# Side-chain edits in a nanobody against an MmcQ/YjbR family protein

The target was an MmcQ/YjbR family DNA-binding protein from Armatimonadota.

Target sequence: MTTLDDIRQICAKLPGAVEGEGRFGFSVEVKGKAKGFLWSWLERVEPKKARVVNEGVIAIVVPNLTAKELIKESNPPYWVEDPHYNGYPAIIVRLSHIKPEEIEDLIIEGWRAKASKQLLAQWVEN

Starting nanobody, numbered sequentially along the chain: QWQLVESGGGLVQAGGSLRLSCTASGFPFSIYEMGWYRQTAGNEREWVAFIGFNGYTEYADSVKGRFTISRDNAKNTVYLQMNSLKPEDTAVYYCAAENILSPFDSYYWGQGTPVTVSS

In silico complex, binder last:
Amino acid sequence: MTTLDDIRQICAKLPGAVEGEGRFGFSVEVKGKAKGFLWSWLERVEPKKARVVNEGVIAIVVPNLTAKELIKESNPPYWVEDPHYNGYPAIIVRLSHIKPEEIEDLIIEGWRAKASKQLLAQWVEN
Amino acid sequence: QWQLVESGGGLVQAGGSLRLSCTASGFPFSIYEMGWYRQTAGNEREWVAFIGFNGYTEYADSVKGRFTISRDNAKNTVYLQMNSLKPEDTAVYYCAAENILSPFDSYYWGQGTPVTVSS
Repeated sequence: MTTLDDIRQICAKLPGAVEGEGRFGFSVEVKGKAKGFLWSWLERVEPKKARVVNEGVIAIVVPNLTAKELIKESNPPYWVEDPHYNGYPAIIVRLSHIKPEEIEDLIIEGWRAKASKQLLAQWVEN
Repeated sequence: QWQLVESGGGLVQAGGSLRLSCTASGFPFSIYEMGWYRQTAGNEREWVAFIGFNGYTEYADSVKGRFTISRDNAKNTVYLQMNSLKPEDTAVYYCAAENILSPFDSYYWGQGTPVTVSS
């Protein structure tokens, strides 16, 4: 349902958001440092091999572990588990199981968690 | 200018033990997934063990029960405790680091530390 181009269109509206080079992802610059809030998930298909990009699945930063738990408790169809993310405030989202308007809310919250006060002040809600 | 420096390799008799260390600098170690790989001459590197930033571990079947990976974030160091060593564990052991919690590609390799297990 959601494509990488849908994500690009969403992120184009977020003050200071820039697409990364190489692996698909977005960051916001704060005090000269890029802070990532969204990226393609690295999947470990085989234990003997390095992780590989799965372009159908992305990680999105959430404000805190409480926000992560609330999303998980809603039992969303897009939820992906990776034990290496336990205790980190990000969720892993299967794009085929989420609509653009729903992922937009998640992406805005991820950007909000990383953006400076100056960038947050530029945000115009619709 | 990141660094990964392995140490602790050497010659040991079968049934013995070694502890490898890998000390990191120049990147935020505590959020990186750390791993050990090994390589014999003429073969591809093979994965041995991983440890996540949160302590979650995985092991290759060939070393389960004999090897233990651990990390000390205060010392920026990952360890591989190798017990009940066998001649087939002979290899150059490499430390590796990967940031899976970021849009930025960061994958680092150490120079390797040789381990020889004699029968």

All structures and all rises or falls in binding were computed, and none was checked by experiment.

## The CDR2 and CDR3 loops

The first mutant carried Phe53→Gln in the binder's CDR2, where the phenyl ring had rested against target Tyr85, Gly87 and Tyr88. Predicted affinity was lower, and the starting design remained the running best. The glutamine only grazed target His84, and the binder shifted, bringing its Ile31 and Tyr32 against His84 while its Trp47 left target Pro47 and Lys48. The ring probably helped hold the binder in position.

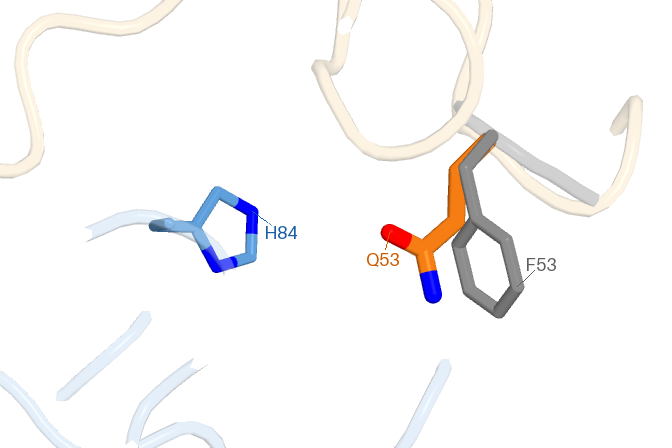
Phe53→Gln near target His84, with the old binder laid onto the new pose, the old side chain in gray, the new in orange and the target in blue. Dashes in these pictures mark polar contacts in a single prediction; only those that persist from model to model count as bonds in the text.

In CDR3, Ser102→Lys replaced a residue whose backbone hydrogen-bonded to target Arg23. This mutant had far lower predicted affinity and was dropped. It could not be placed reliably on the target, so its contacts were unknown, but a long, positive side chain may have been unwelcome beside the arginine.

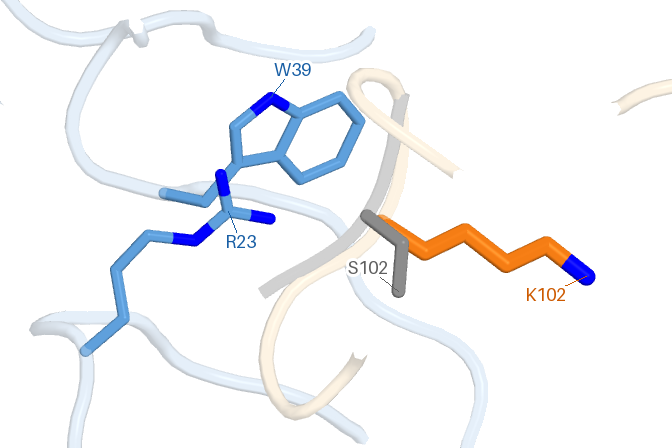
Ser102→Lys with target Arg23 and Trp39.

Phe104→Glu put a charge in place of a CDR3 ring that lay against target Ser27 and Ala34. Predicted affinity was essentially unchanged, and phenylalanine was kept. The glutamate made only marginal contact with target Arg23, which suggested that the ring's contacts had contributed little.

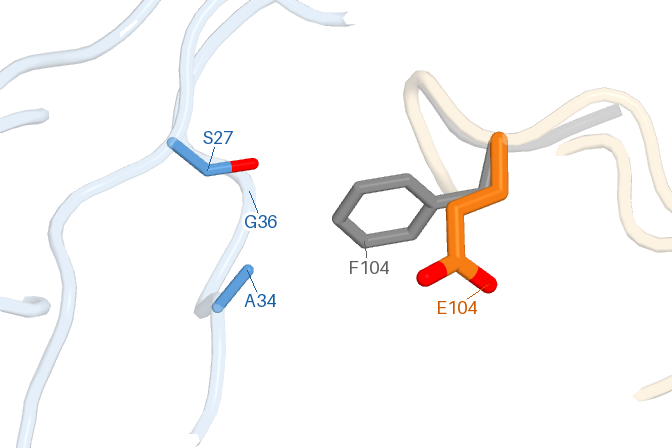
Phe104→Glu with target Ser27, Ala34 and Gly36.

The edit Asn54→Tyr altered a CDR2 residue that hydrogen-bonded to the target backbone at Pro83 and Asn86. Predicted affinity came out far lower, so asparagine stayed. No dependable model of the complex emerged. A plausible explanation was that the bulky tyrosine could not reproduce the bonds made by a compact amide.

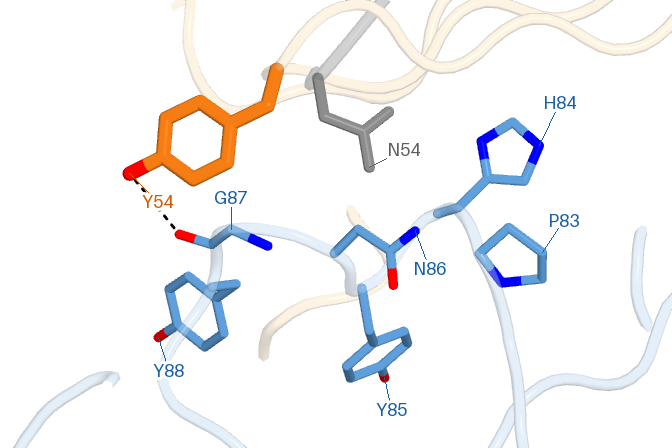
Asn54→Tyr beside the target segment from Pro83 to Tyr88.

## CDR3 around target Trp39

Leu101→Phe enlarged a binder side chain that touched target Tyr85 and Tyr88. Predicted affinity was higher, and this mutant became the running best. The phenylalanine retained both tyrosine contacts and also reached target Trp39, so a flat ring appeared to fill this aromatic cluster more fully than leucine had.

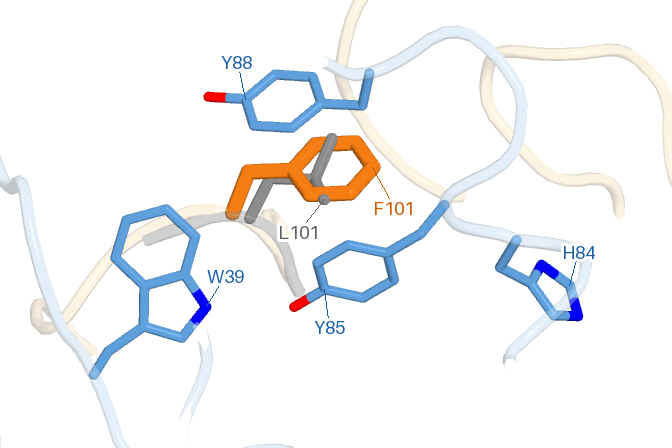
Leu101→Phe among target Trp39, His84, Tyr85 and Tyr88.

Two positions along, Pro103→Phe removed a proline seated against target Gly25, Gly36 and Trp39. The result was lower predicted affinity, and proline was retained. The new ring spread over target Gly20, Arg23, Gly25, Phe26, Ser27 and Trp39, so a shortage of contacts did not explain the outcome. Proline may have mattered for restraining the loop, or for fitting closely against the glycines.

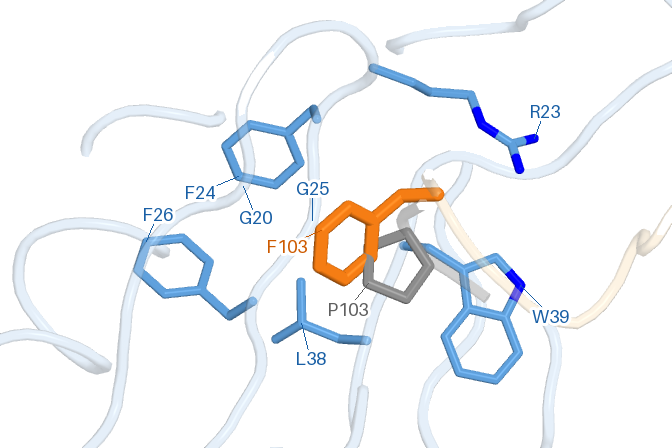
Pro103→Phe with target Gly20, Arg23, Phe24, Gly25, Phe26, Leu38 and Trp39.

Phe101→Val shortened the binder side chain lying against target Trp39, Tyr85 and Tyr88. Predicted affinity was lower than for the running best, which kept Phe101. Valine still touched the same aromatic residues, although binder Phe53 lost contact with target Gly87. The small, branched side chain presumably covered the cluster less well.

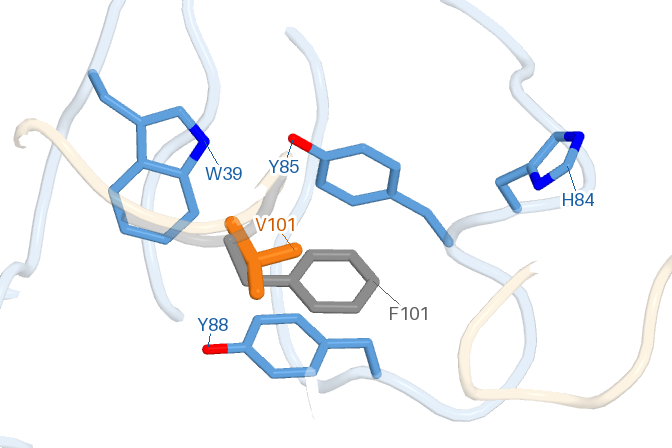
Phe101→Val among target Trp39, His84, Tyr85 and Tyr88.

## The target's Arg44 region and the CDR3 contacts

At the start of CDR2, Phe50→Tyr added a hydroxyl to a ring that leaned on target Arg44. Predicted affinity stayed about level, and the edit was not adopted. Tyrosine made the same contact, and its hydroxyl apparently found no useful partner.

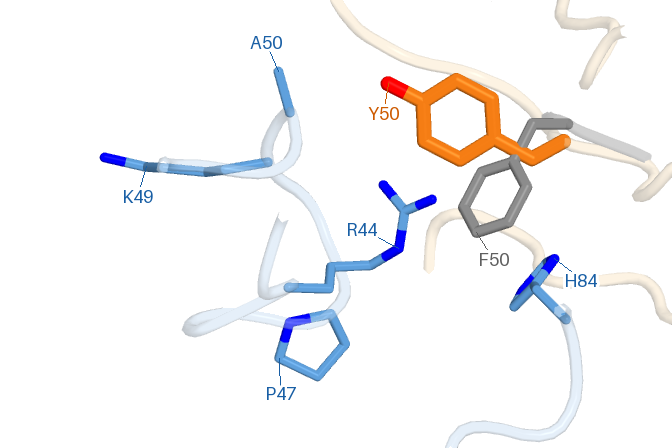
Phe50→Tyr with target Arg44, Pro47, Lys49, Ala50 and His84.

Phe104→Trp placed a larger ring where CDR3 met target Ser27 and Ala34. There was no appreciable change in predicted affinity, and the running best stood. Tryptophan lay against target Ala34 and Gly36, and its backbone hydrogen-bonded to target Arg23. As with glutamate, the position seemed indifferent to its side chain.

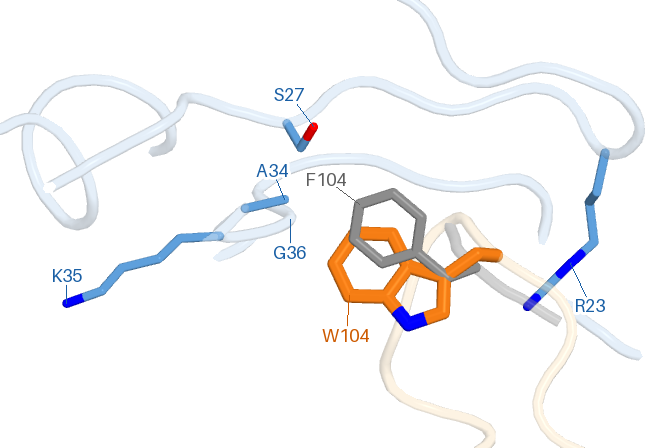
Phe104→Trp with target Arg23, Ser27, Ala34, Lys35 and Gly36.

Phe50→Asp exchanged the binder's ring against target Arg44 for a short acid. With higher predicted affinity, this mutant became the running best, carrying Leu101→Phe + Phe50→Asp. The aspartate formed salt bridges with target Arg44 and Arg51. In the binder's framework, Glu44 gained a salt bridge to target Lys49 and Trp47 settled against target Arg44 and Lys49, while Glu33 in CDR1 lost its bridge to Arg44. This basic patch probably suited an opposite charge better than a neutral ring.

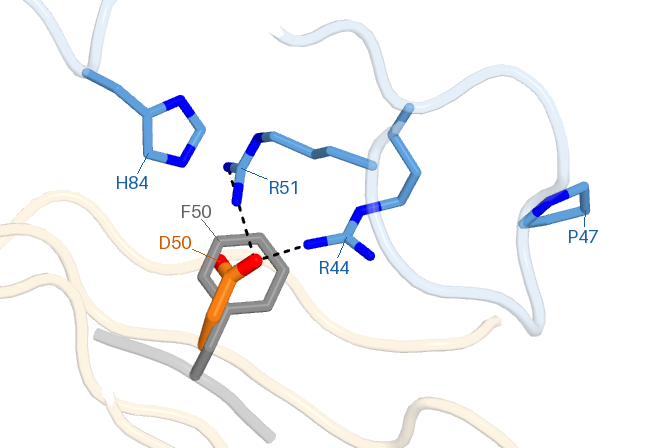
Phe50→Asp with target Arg44, Pro47, Arg51 and His84.

In CDR3, Phe101→Ile substituted a branched aliphatic chain for the ring contacting target Trp39, Tyr85 and Tyr88. Predicted affinity was far lower, and the edit was discarded. Isoleucine kept those neighbours and added backbone hydrogen bonds to target Arg23 and Trp39. Among other rearrangements, binder Glu33 and Glu44 lost their salt bridges to target Arg51 and Lys49, while binder Glu58 gained one to target Arg44. As with valine, a branched chain may have fitted the cluster poorly, though the contacts did not clearly account for so large a loss.

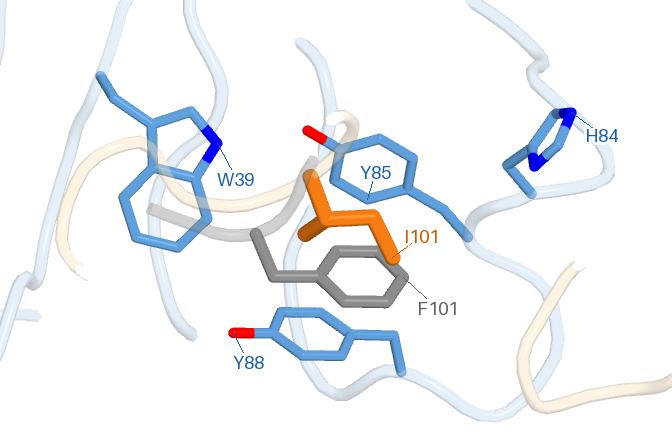
Phe101→Ile among target Trp39, His84, Tyr85 and Tyr88.

Asp50→Lys reversed the charge of the binder residue paired with target Arg44 and Arg51. The mutant showed far lower predicted affinity, so aspartate remained. Lysine still touched Arg44 but brought its positive charge near both arginines, and binder Tyr37, Trp47 and Glu58 lost contacts with target Ala50, Lys49 and Arg51, respectively. Repulsion was the likely cause, consistent with an acid faring best here and neutral rings in between.

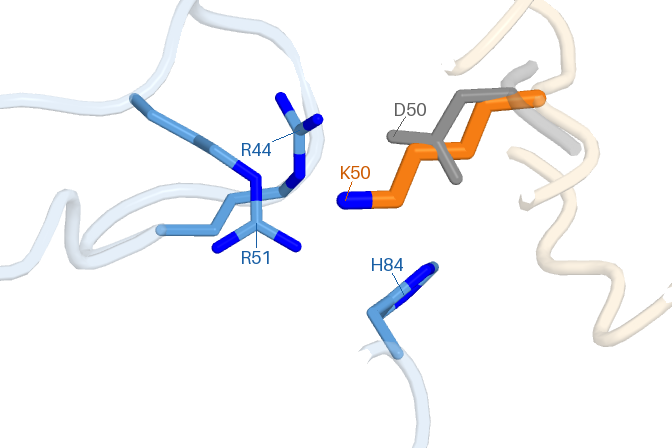
Asp50→Lys with target Arg44, Arg51 and His84.

With Phe104→Gln, a neutral amide took the place of the CDR3 ring on target Ser27 and Ala34. Predicted affinity was much the same, leaving the running best in place. Glutamine made no lasting contact with the target, while binder Pro103 gained a hydrogen bond from its backbone to that of target Arg23. The result again implied that the ring was dispensable.

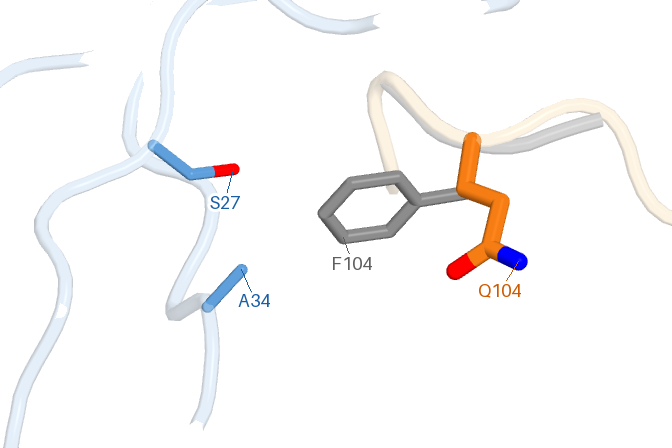
Phe104→Gln with target Ser27 and Ala34.

## The target's Tyr88 region and the flank of CDR3

Phe53→Thr introduced a small polar residue where CDR2, in the running best, covered target Gly87 and Tyr88. Far lower predicted affinity followed, and phenylalanine was retained. Threonine had no persistent partner on the target. Together with the glutamine mutant, this suggested that the surface called for a large hydrophobic side chain.

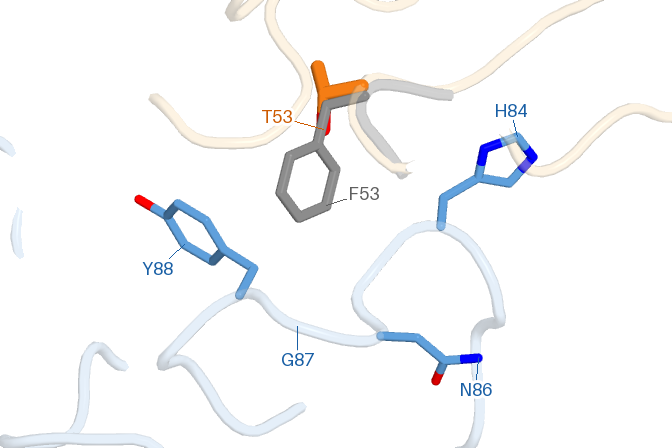
Phe53→Thr with target His84, Asn86, Gly87 and Tyr88.

Phe101→Tyr added a hydroxyl to the binder ring nestled among target Trp39, Tyr85 and Tyr88. Predicted affinity was far lower, and Phe101 was kept. Tyrosine preserved the aromatic contacts and hydrogen-bonded to the backbone of target His84, a residue to which binder Glu33 also gained a bond. However, binder Glu58 lost contact with His84, and binder Ile100 no longer lay against Tyr85. The site may have been too snug to take a polar group without disturbing its neighbours.

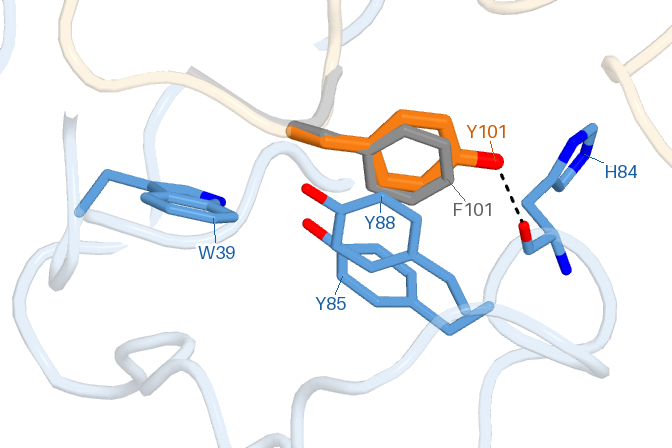
Phe101→Tyr among target Trp39, His84, Tyr85 and Tyr88.

Ser106→Pro changed a CDR3 residue that had no stable contact with the target. Predicted affinity was higher, making this mutant the running best. Proline did not engage the target either, but binder Glu98 gained a salt bridge to target Arg23, the backbone of binder Ile100 hydrogen-bonded to the same arginine, and binder Glu58 paired with target Arg44. The effect was probably indirect, with proline's restricted backbone favoring a loop shape suited to the target.

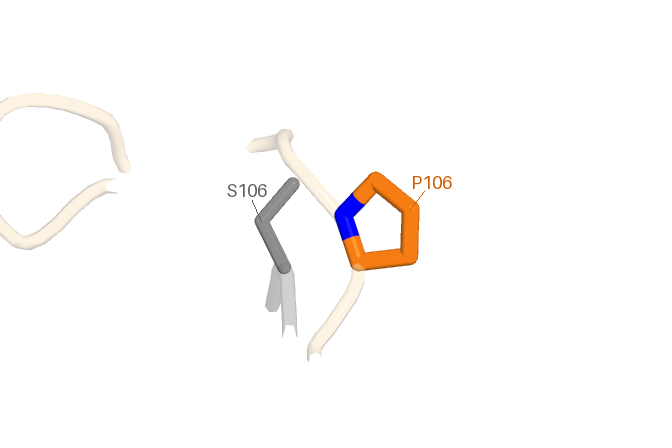
Ser106→Pro, with no target residue close enough to be drawn.

## The interface as a whole

The best design overall carried Phe50→Asp + Leu101→Phe + Ser106→Pro. Its predicted affinity was far higher than that of the starting nanobody, and its interface was modelled with confidence.

Final sequence: QWQLVESGGGLVQAGGSLRLSCTASGFPFSIYEMGWYRQTAGNEREWVADIGFNGYTEYADSVKGRFTISRDNAKNTVYLQMNSLKPEDTAVYYCAAENIFSPFDPYYWGQGTPVTVSS

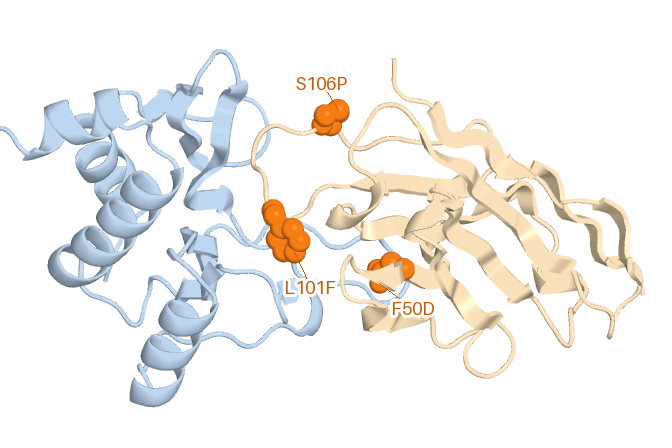
The whole final complex, with the target in pale blue, the binder in pale orange and the side chains that differ from the start as orange spheres.

The predictions favored a binder that met the target's aromatic surface with nonpolar rings. Against target Trp39, Tyr85 and Tyr88, phenylalanine at binder position 101 outperformed leucine, valine, isoleucine and even tyrosine. Beside target Gly87 and Tyr88, binder Phe53 was preferred to either polar replacement. For the basic patch of target Arg44, Lys49 and Arg51, the predictions favored an acid at binder position 50. Binder Glu33, Glu44 and Glu58 also formed salt bridges there, although they were never edited.

Elsewhere in the binder's loops, the predictions favored compact residues: Asn54 for hydrogen bonds to the target backbone, Ser102 beside target Arg23, Pro103 against the target's glycines and Trp39, and Pro106, probably for loop shape. Position 104 accepted aromatic, acidic and neutral polar side chains about equally. The changes to avoid, by these predictions, were lysine at 50 or 102, bulky rings at 54 or 103, and the loss of phenylalanine at 53 or 101.